Client: The target is the DUF2141 domain-containing protein of Bacterioplanes sanyensis: MTKIHSAAALAVLCSAAIQAQPAAVQTTAKTTAQGTLIIQVNAAANNDGYIDISLLSNEQQFSGDATPALNCRQPVVAQQASCTFDGLKHGHYALFVYHDENDNHALDENFLGAPTEKLAISAIDLASNSSPTFDQSKFGFQAQVGQVFINLQ

The starting minibinder is: MIKEIEYKGYKLYLRKTKSGNLYITIKDKKTGEEWIIFNNKDIIKEIEENNYSDDKLEEVIEEYVKQ

In silico complex, binder last:
Amino acid sequence: MTKIHSAAALAVLCSAAIQAQPAAVQTTAKTTAQGTLIIQVNAAANNDGYIDISLLSNEQQFSGDATPALNCRQPVVAQQASCTFDGLKHGHYALFVYHDENDNHALDENFLGAPTEKLAISAIDLASNSSPTFDQSKFGFQAQVGQVFINLQ
Amino acid sequence: MIKEIEYKGYKLYLRKTKSGNLYITIKDKKTGEEWIIFNNKDIIKEIEENNYSDDKLEEVIEEYVKQ
């Protein structure tokens, strides 16, 4: 038996600070605040196909340079659809919603490149702003439960 | 922000985006539940036609919350 083991035992006892530090740190470790966000989409053109809902968390996702943070597709019933995002981290988001009438997983366009399917973007009047940014479109989500009502245009 | 009211434990905010579009948020002060209403031109028109009255905004709260 060596004094080194006794010194290690004392270091273990001084590592009682382990219990104070790790326990304090571990008990103060926070999960990101989060909640449930329900998206209620209205005013679909008809009951064909799906409503495609993209929840976007930055400009790269908004511009199409990155995959949306979350996506949900729902069949259209009574010209409406809804989707629920459980466990959604609090923060700022934009919604991009369109009616995919033919289920081709794309927003259809005419020969001029203009959309031929109804769509909506959070906080945007598409008649007055055809090239919105994420910052113009974003809204805050800081609730345990939130509901967004958005009409297709 | 254009206007806010409080009614029966709810707060309603009539907000204006940088582009001038109006939208509504409602918050339950007790539970923290929120409602956000985008692209509802009919409700916005009704609010404008009633001169942004508290009575009209209270009706909007009741339309969207659990009542």

Consultant: All structures and binding effects here come from computation rather than measurement.

Client: The binder's Glu34, on its fourth strand, rests against target Ala143 and pairs its backbone with Val145 and Gln147. Does E34Q bind less well than the starting design?

Consultant: Yes, less well, by prediction. Gln34 adds hydrogen bonds to the backbone of target Gly140 and Gln142, but binder Glu33 loses its bond to Gln147. Losing the charge may also matter. The start remains the incumbent.

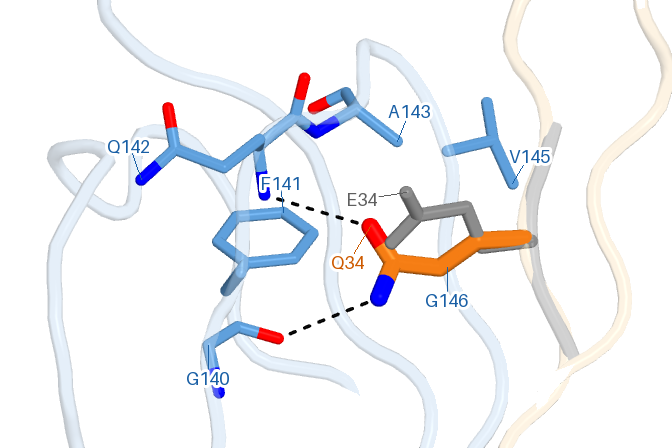
E34Q is shown near target Gly140, Gln142 and Ala143, with the old side chain gray, the new one orange and target residues blue. Here and below, any dashes link polar atoms that lie close in one sampled model; the text goes by what most predictions agree on, which may be fewer bonds.

Client: The binder's loop residue Asn39 bonds to target Asn151, Asn40 grazes it, and Lys41, on the following helix, forms a salt bridge with target Asp125. With N39Q, N40Y and K41F, which way would binding move?

Consultant: Downward, most likely. Gln39 reaches the backbone of target Ile121 and Ile124, and Tyr40 lies against Phe149, but Phe41 cannot make the salt bridge. That loss may contribute, though no replacement is isolated.

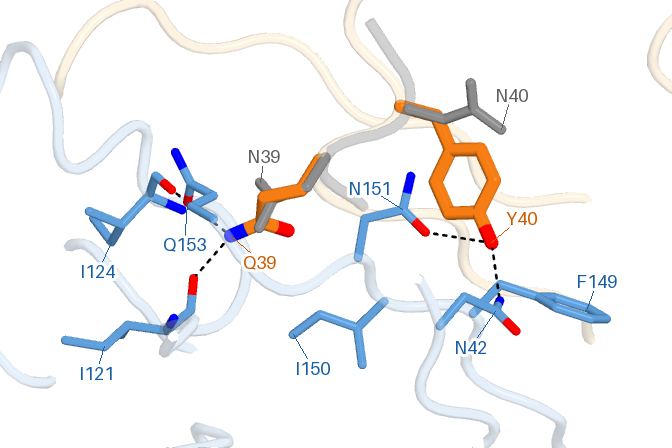
N39Q and N40Y are shown with target Ile121, Ile124, Phe149 and Asn151.

Client: On the fourth strand, binder Ile36 and Phe38 both contact target Phe139 and Val148. Does combining E34D, I36L and F38H improve affinity?

Consultant: No, predicted affinity drops sharply. The complex cannot be modelled reliably, so there are no contacts to interpret.

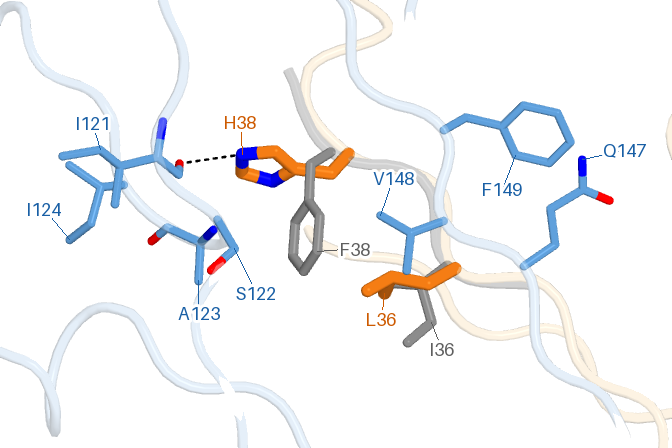
F38H and I36L are shown with target Ala123, Val148 and Phe149.

Client: Compared with the incumbent, does E34A, trimming the side chain that meets target Ala143, improve binding?

Consultant: No, computed binding declines steeply. The backbone pairing survives, but a methyl group seems too short to reach Ala143.

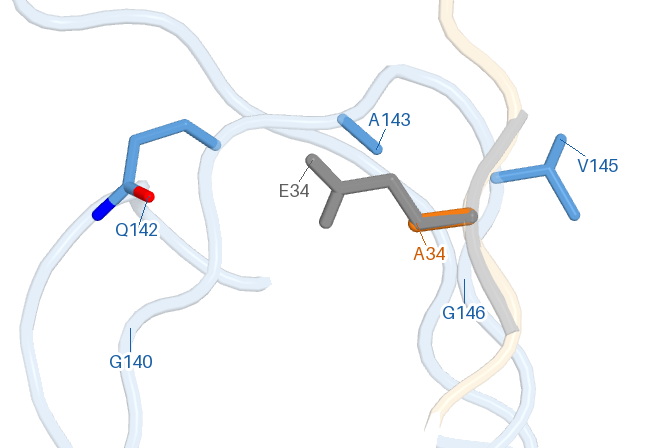
E34A is shown with target Ala143 and Val145.

Client: E34P and I36V alter the paired strand, and K41Y replaces the partner of target Asp125. What is the consequence?

Consultant: Decline, and a large one in the prediction. Proline has no amide hydrogen, and the backbone bond to target Val145 disappears. Val36 loses target Phe139, and Tyr41 gives up the salt bridge. Any of these could contribute.

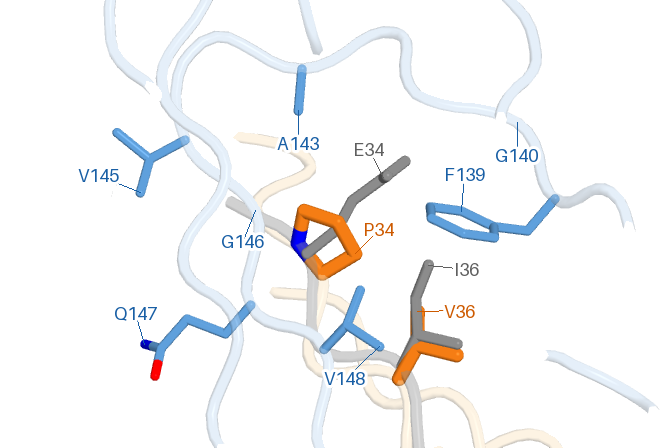
E34P and I36V are shown with target Phe139, Val145 and Val148.

Client: Binder Glu33 leans on target Val145 and hydrogen-bonds to Gln147. Does E33K bind less well?

Consultant: No, it is predicted to bind better, and becomes the incumbent. Lys33 keeps Val145 but drops the hydrogen bond, and binder Trp35 leaves Gln147. The contacts don't explain the gain; a more favorable overall charge is one possibility.

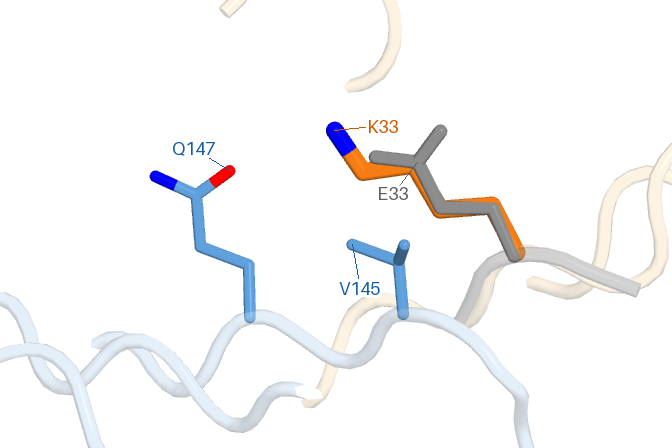
E33K is shown with target Val145 and Gln147.

Client: If the incumbent acquires E34L, beside target Ala143, where would binding go?

Consultant: Probably downward. Leu34 keeps the backbone pairing but misses Ala143, so it appears to add hydrophobic bulk without a partner.

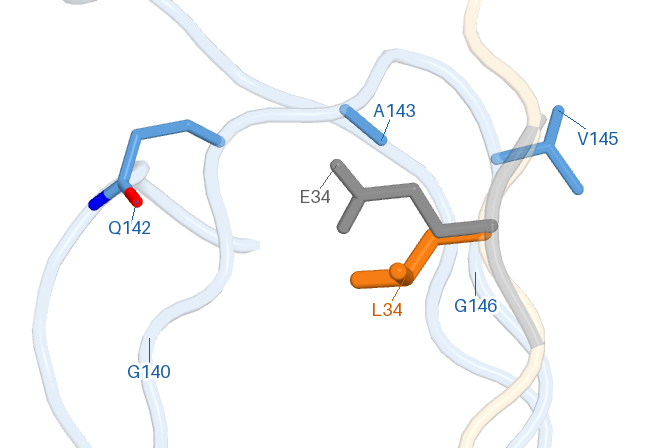
E34L is shown with target Ala143 and Val145.

Client: Binder Ile37, on the same strand, sits against target Phe149. Does I37T improve affinity?

Consultant: No, modelled affinity drops. Thr37 only brushes the ring, which probably prefers a larger, nonpolar neighbor.

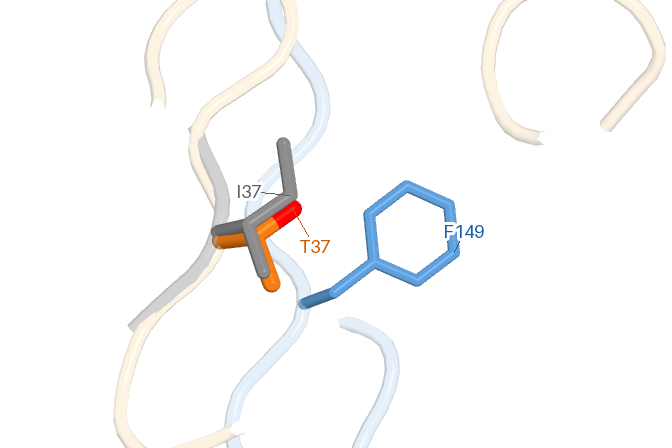
I37T is shown with target Phe149.

Client: Binder Asn39 now hydrogen-bonds to target Gln153 and the backbone of Asn151. Is binding improved with N39R?

Consultant: No, predicted binding falls a long way. Arg39 reaches the backbone of target Ile124 and keeps a main-chain bond to Asn151, but asparagine's side-chain bonds are gone. Gln39 also reached toward Ile124, suggesting that longer side chains stray from the spot a short amide fits.

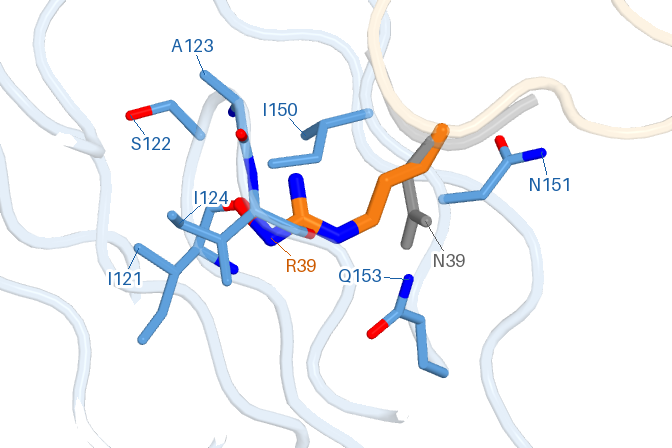
N39R is shown with target Ile124, Asn151 and Gln153.

Client: What follows from E34D alone, shortening the acid next to target Ala143?

Consultant: Decline, as computed. Asp34 retains the charge, the Ala143 contact and the pairing, so the contacts offer no explanation. Aspartate's poor fit to strands might.

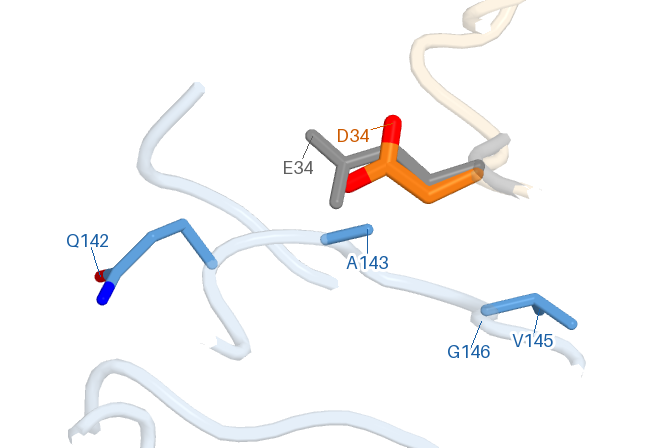
E34D is shown with target Ala143 and Val145.

Client: Binder Phe38 nestles among target Ser122, Ala123, Phe139, Val148 and Ile150. Does F38V bind less well?

Consultant: No, about as well, by prediction, so the incumbent stays. Val38 holds the hydrophobic contacts with Phe139, Val148 and Ile150 and adds a backbone bond to Ala123, while binder Asn39 loses some grip. An aromatic ring seems dispensable.

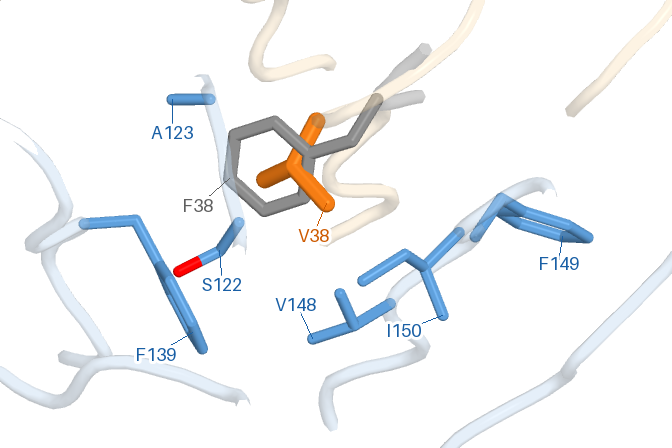
F38V is shown with target Ala123, Phe139, Val148 and Ile150.

Client: And if E34F puts a ring where glutamate meets target Ala143, which way would binding move?

Consultant: Probably nowhere, and Glu34 stays. Phe34 spreads over target Phe141, Ala143 and Gly146, perhaps making up for whatever glutamate supplies.

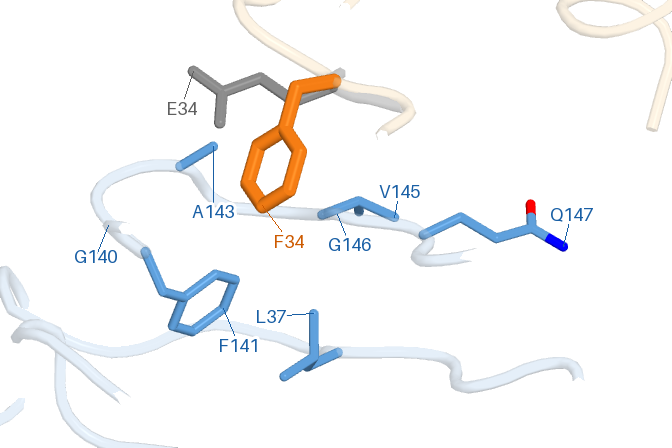
E34F is shown with target Phe141, Ala143 and Gly146.

Client: Binder Thr17, on the second strand, just grazes target Ala123. Does T17S improve affinity?

Consultant: Yes, predicted affinity improves, and this variant becomes the incumbent. Ser17 settles against Ala123 and hydrogen-bonds to its backbone, as does binder Ser19. Removing the methyl group may let the hydroxyl approach.

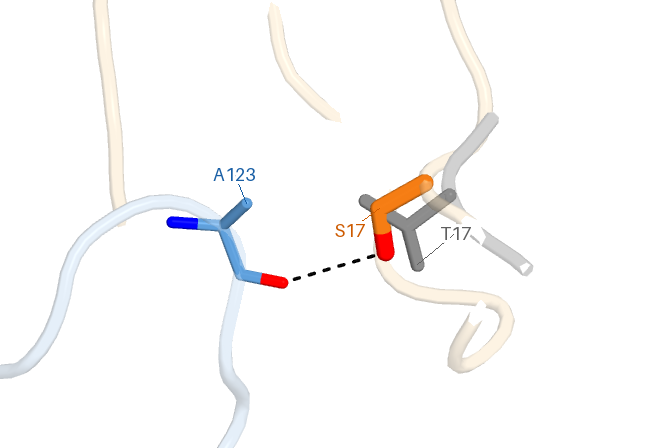
T17S is shown with target Ala123.

Client: Against that incumbent, does F38H alone, in the pocket lined by target Phe139, Val148 and Ile150, improve binding?

Consultant: No, modelled binding declines sharply. His38 bonds to the backbone of target Ala123 but loses Phe139 and Val148. Since valine is tolerated, polarity is a likelier cause than size.

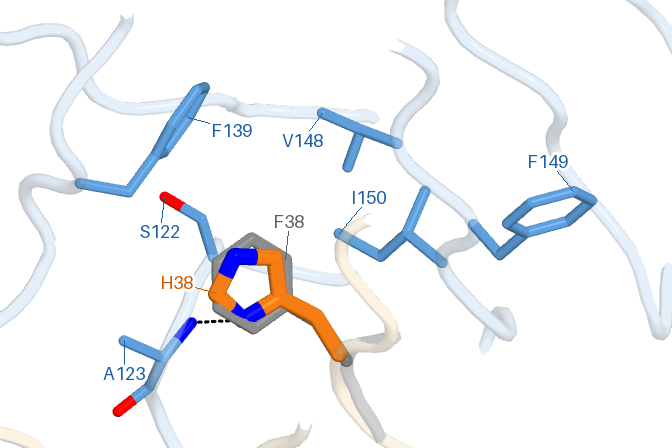
F38H is shown with target Ala123, Phe139 and Val148.

Client: F38Y alters that pocket residue, N40K the one skimming target Asn151, and Q67L the binder's last residue, which touches target Phe149. The consequence?

Consultant: Decline, predicted to be large. Lys40 and Leu67 touch what their predecessors did, while Tyr38 loses target Phe139. A hydroxyl may suit the pocket poorly, though this variant cannot single it out.

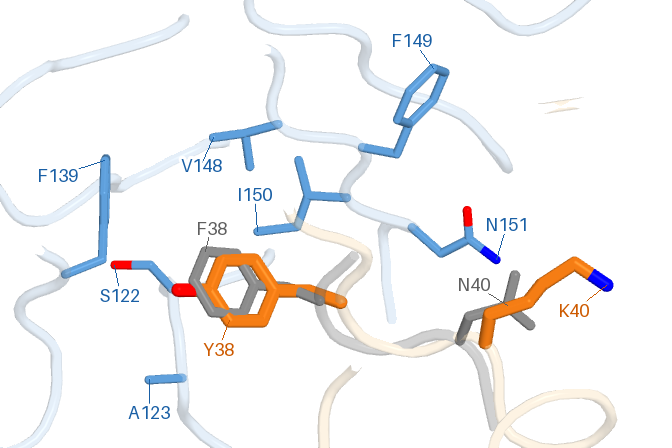
F38Y and N40K are shown with target Phe139, Val148 and Asn151.

Client: The binder's loop residue Ser19 bonds to target Ala123, Asn21 on the third strand touches Asp125, and Glu34 meets Ala143. Does a variant with S19A, N21D and E34L bind less well?

Consultant: No, it is expected to bind better, and becomes the incumbent. Ala19 trades its bond for contact with target Gln136. Asp21 hydrogen-bonds to Ser128 and the backbone of Asp125, despite the nearby like charge, and binder Tyr23 gains Ala123. Leu34 makes only the backbone pairing. E34L alone was unfavorable earlier, so the gain plausibly comes from the other replacements, which cannot be separated.

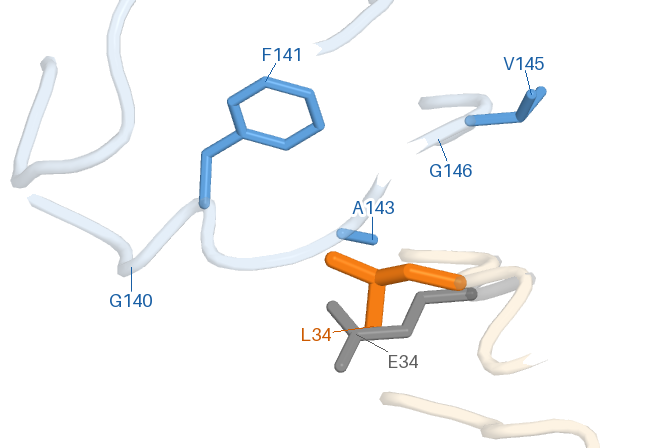
E34L is shown with target Phe141, Ala143 and Val145.

Client: Which design is best overall?

Consultant: That last variant, carrying T17S, S19A, N21D, E33K and E34L. It is predicted to bind far better than the start, with a confidently modelled interface: MIKEIEYKGYKLYLRKSKAGDLYITIKDKKTGKLWIIFNNKDIIKEIEENNYSDDKLEEVIEEYVKQ

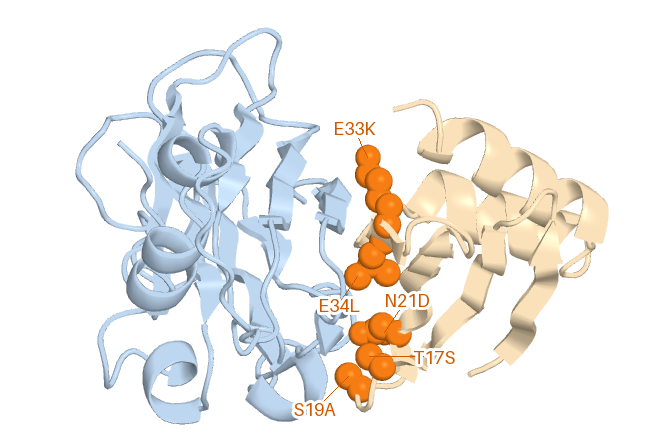
The final complex is shown with the target pale blue, the binder pale orange and side chains differing from the start as orange spheres.

Client: What does this target want from a binder?

Consultant: The predictions favor a strand whose positions 34, 36 and 38 pair with the backbone of target Val145, Gln147 and Phe149. They favor nonpolar side chains along it: Ile36 and either Phe38 or Val38 against target Phe139 and Val148, and Ile37 beside Phe149. Beyond it, they favor the short amide of binder Asn39 at target Asn151 and Gln153, a small hydroxyl at 17 for Ala123, and lysine over glutamate at 33. Binder Asp21 and the salt bridge from Lys41 to target Asp125 belong to the best design, though neither is tested alone.

At binder position 34, glutamate and phenylalanine fare best among single changes. The predictions disfavor alanine there especially, and also glutamine, aspartate and leucine on its own; proline breaks part of the pairing. They likewise argue against polar rings at 38, threonine at 37 and long side chains at 39.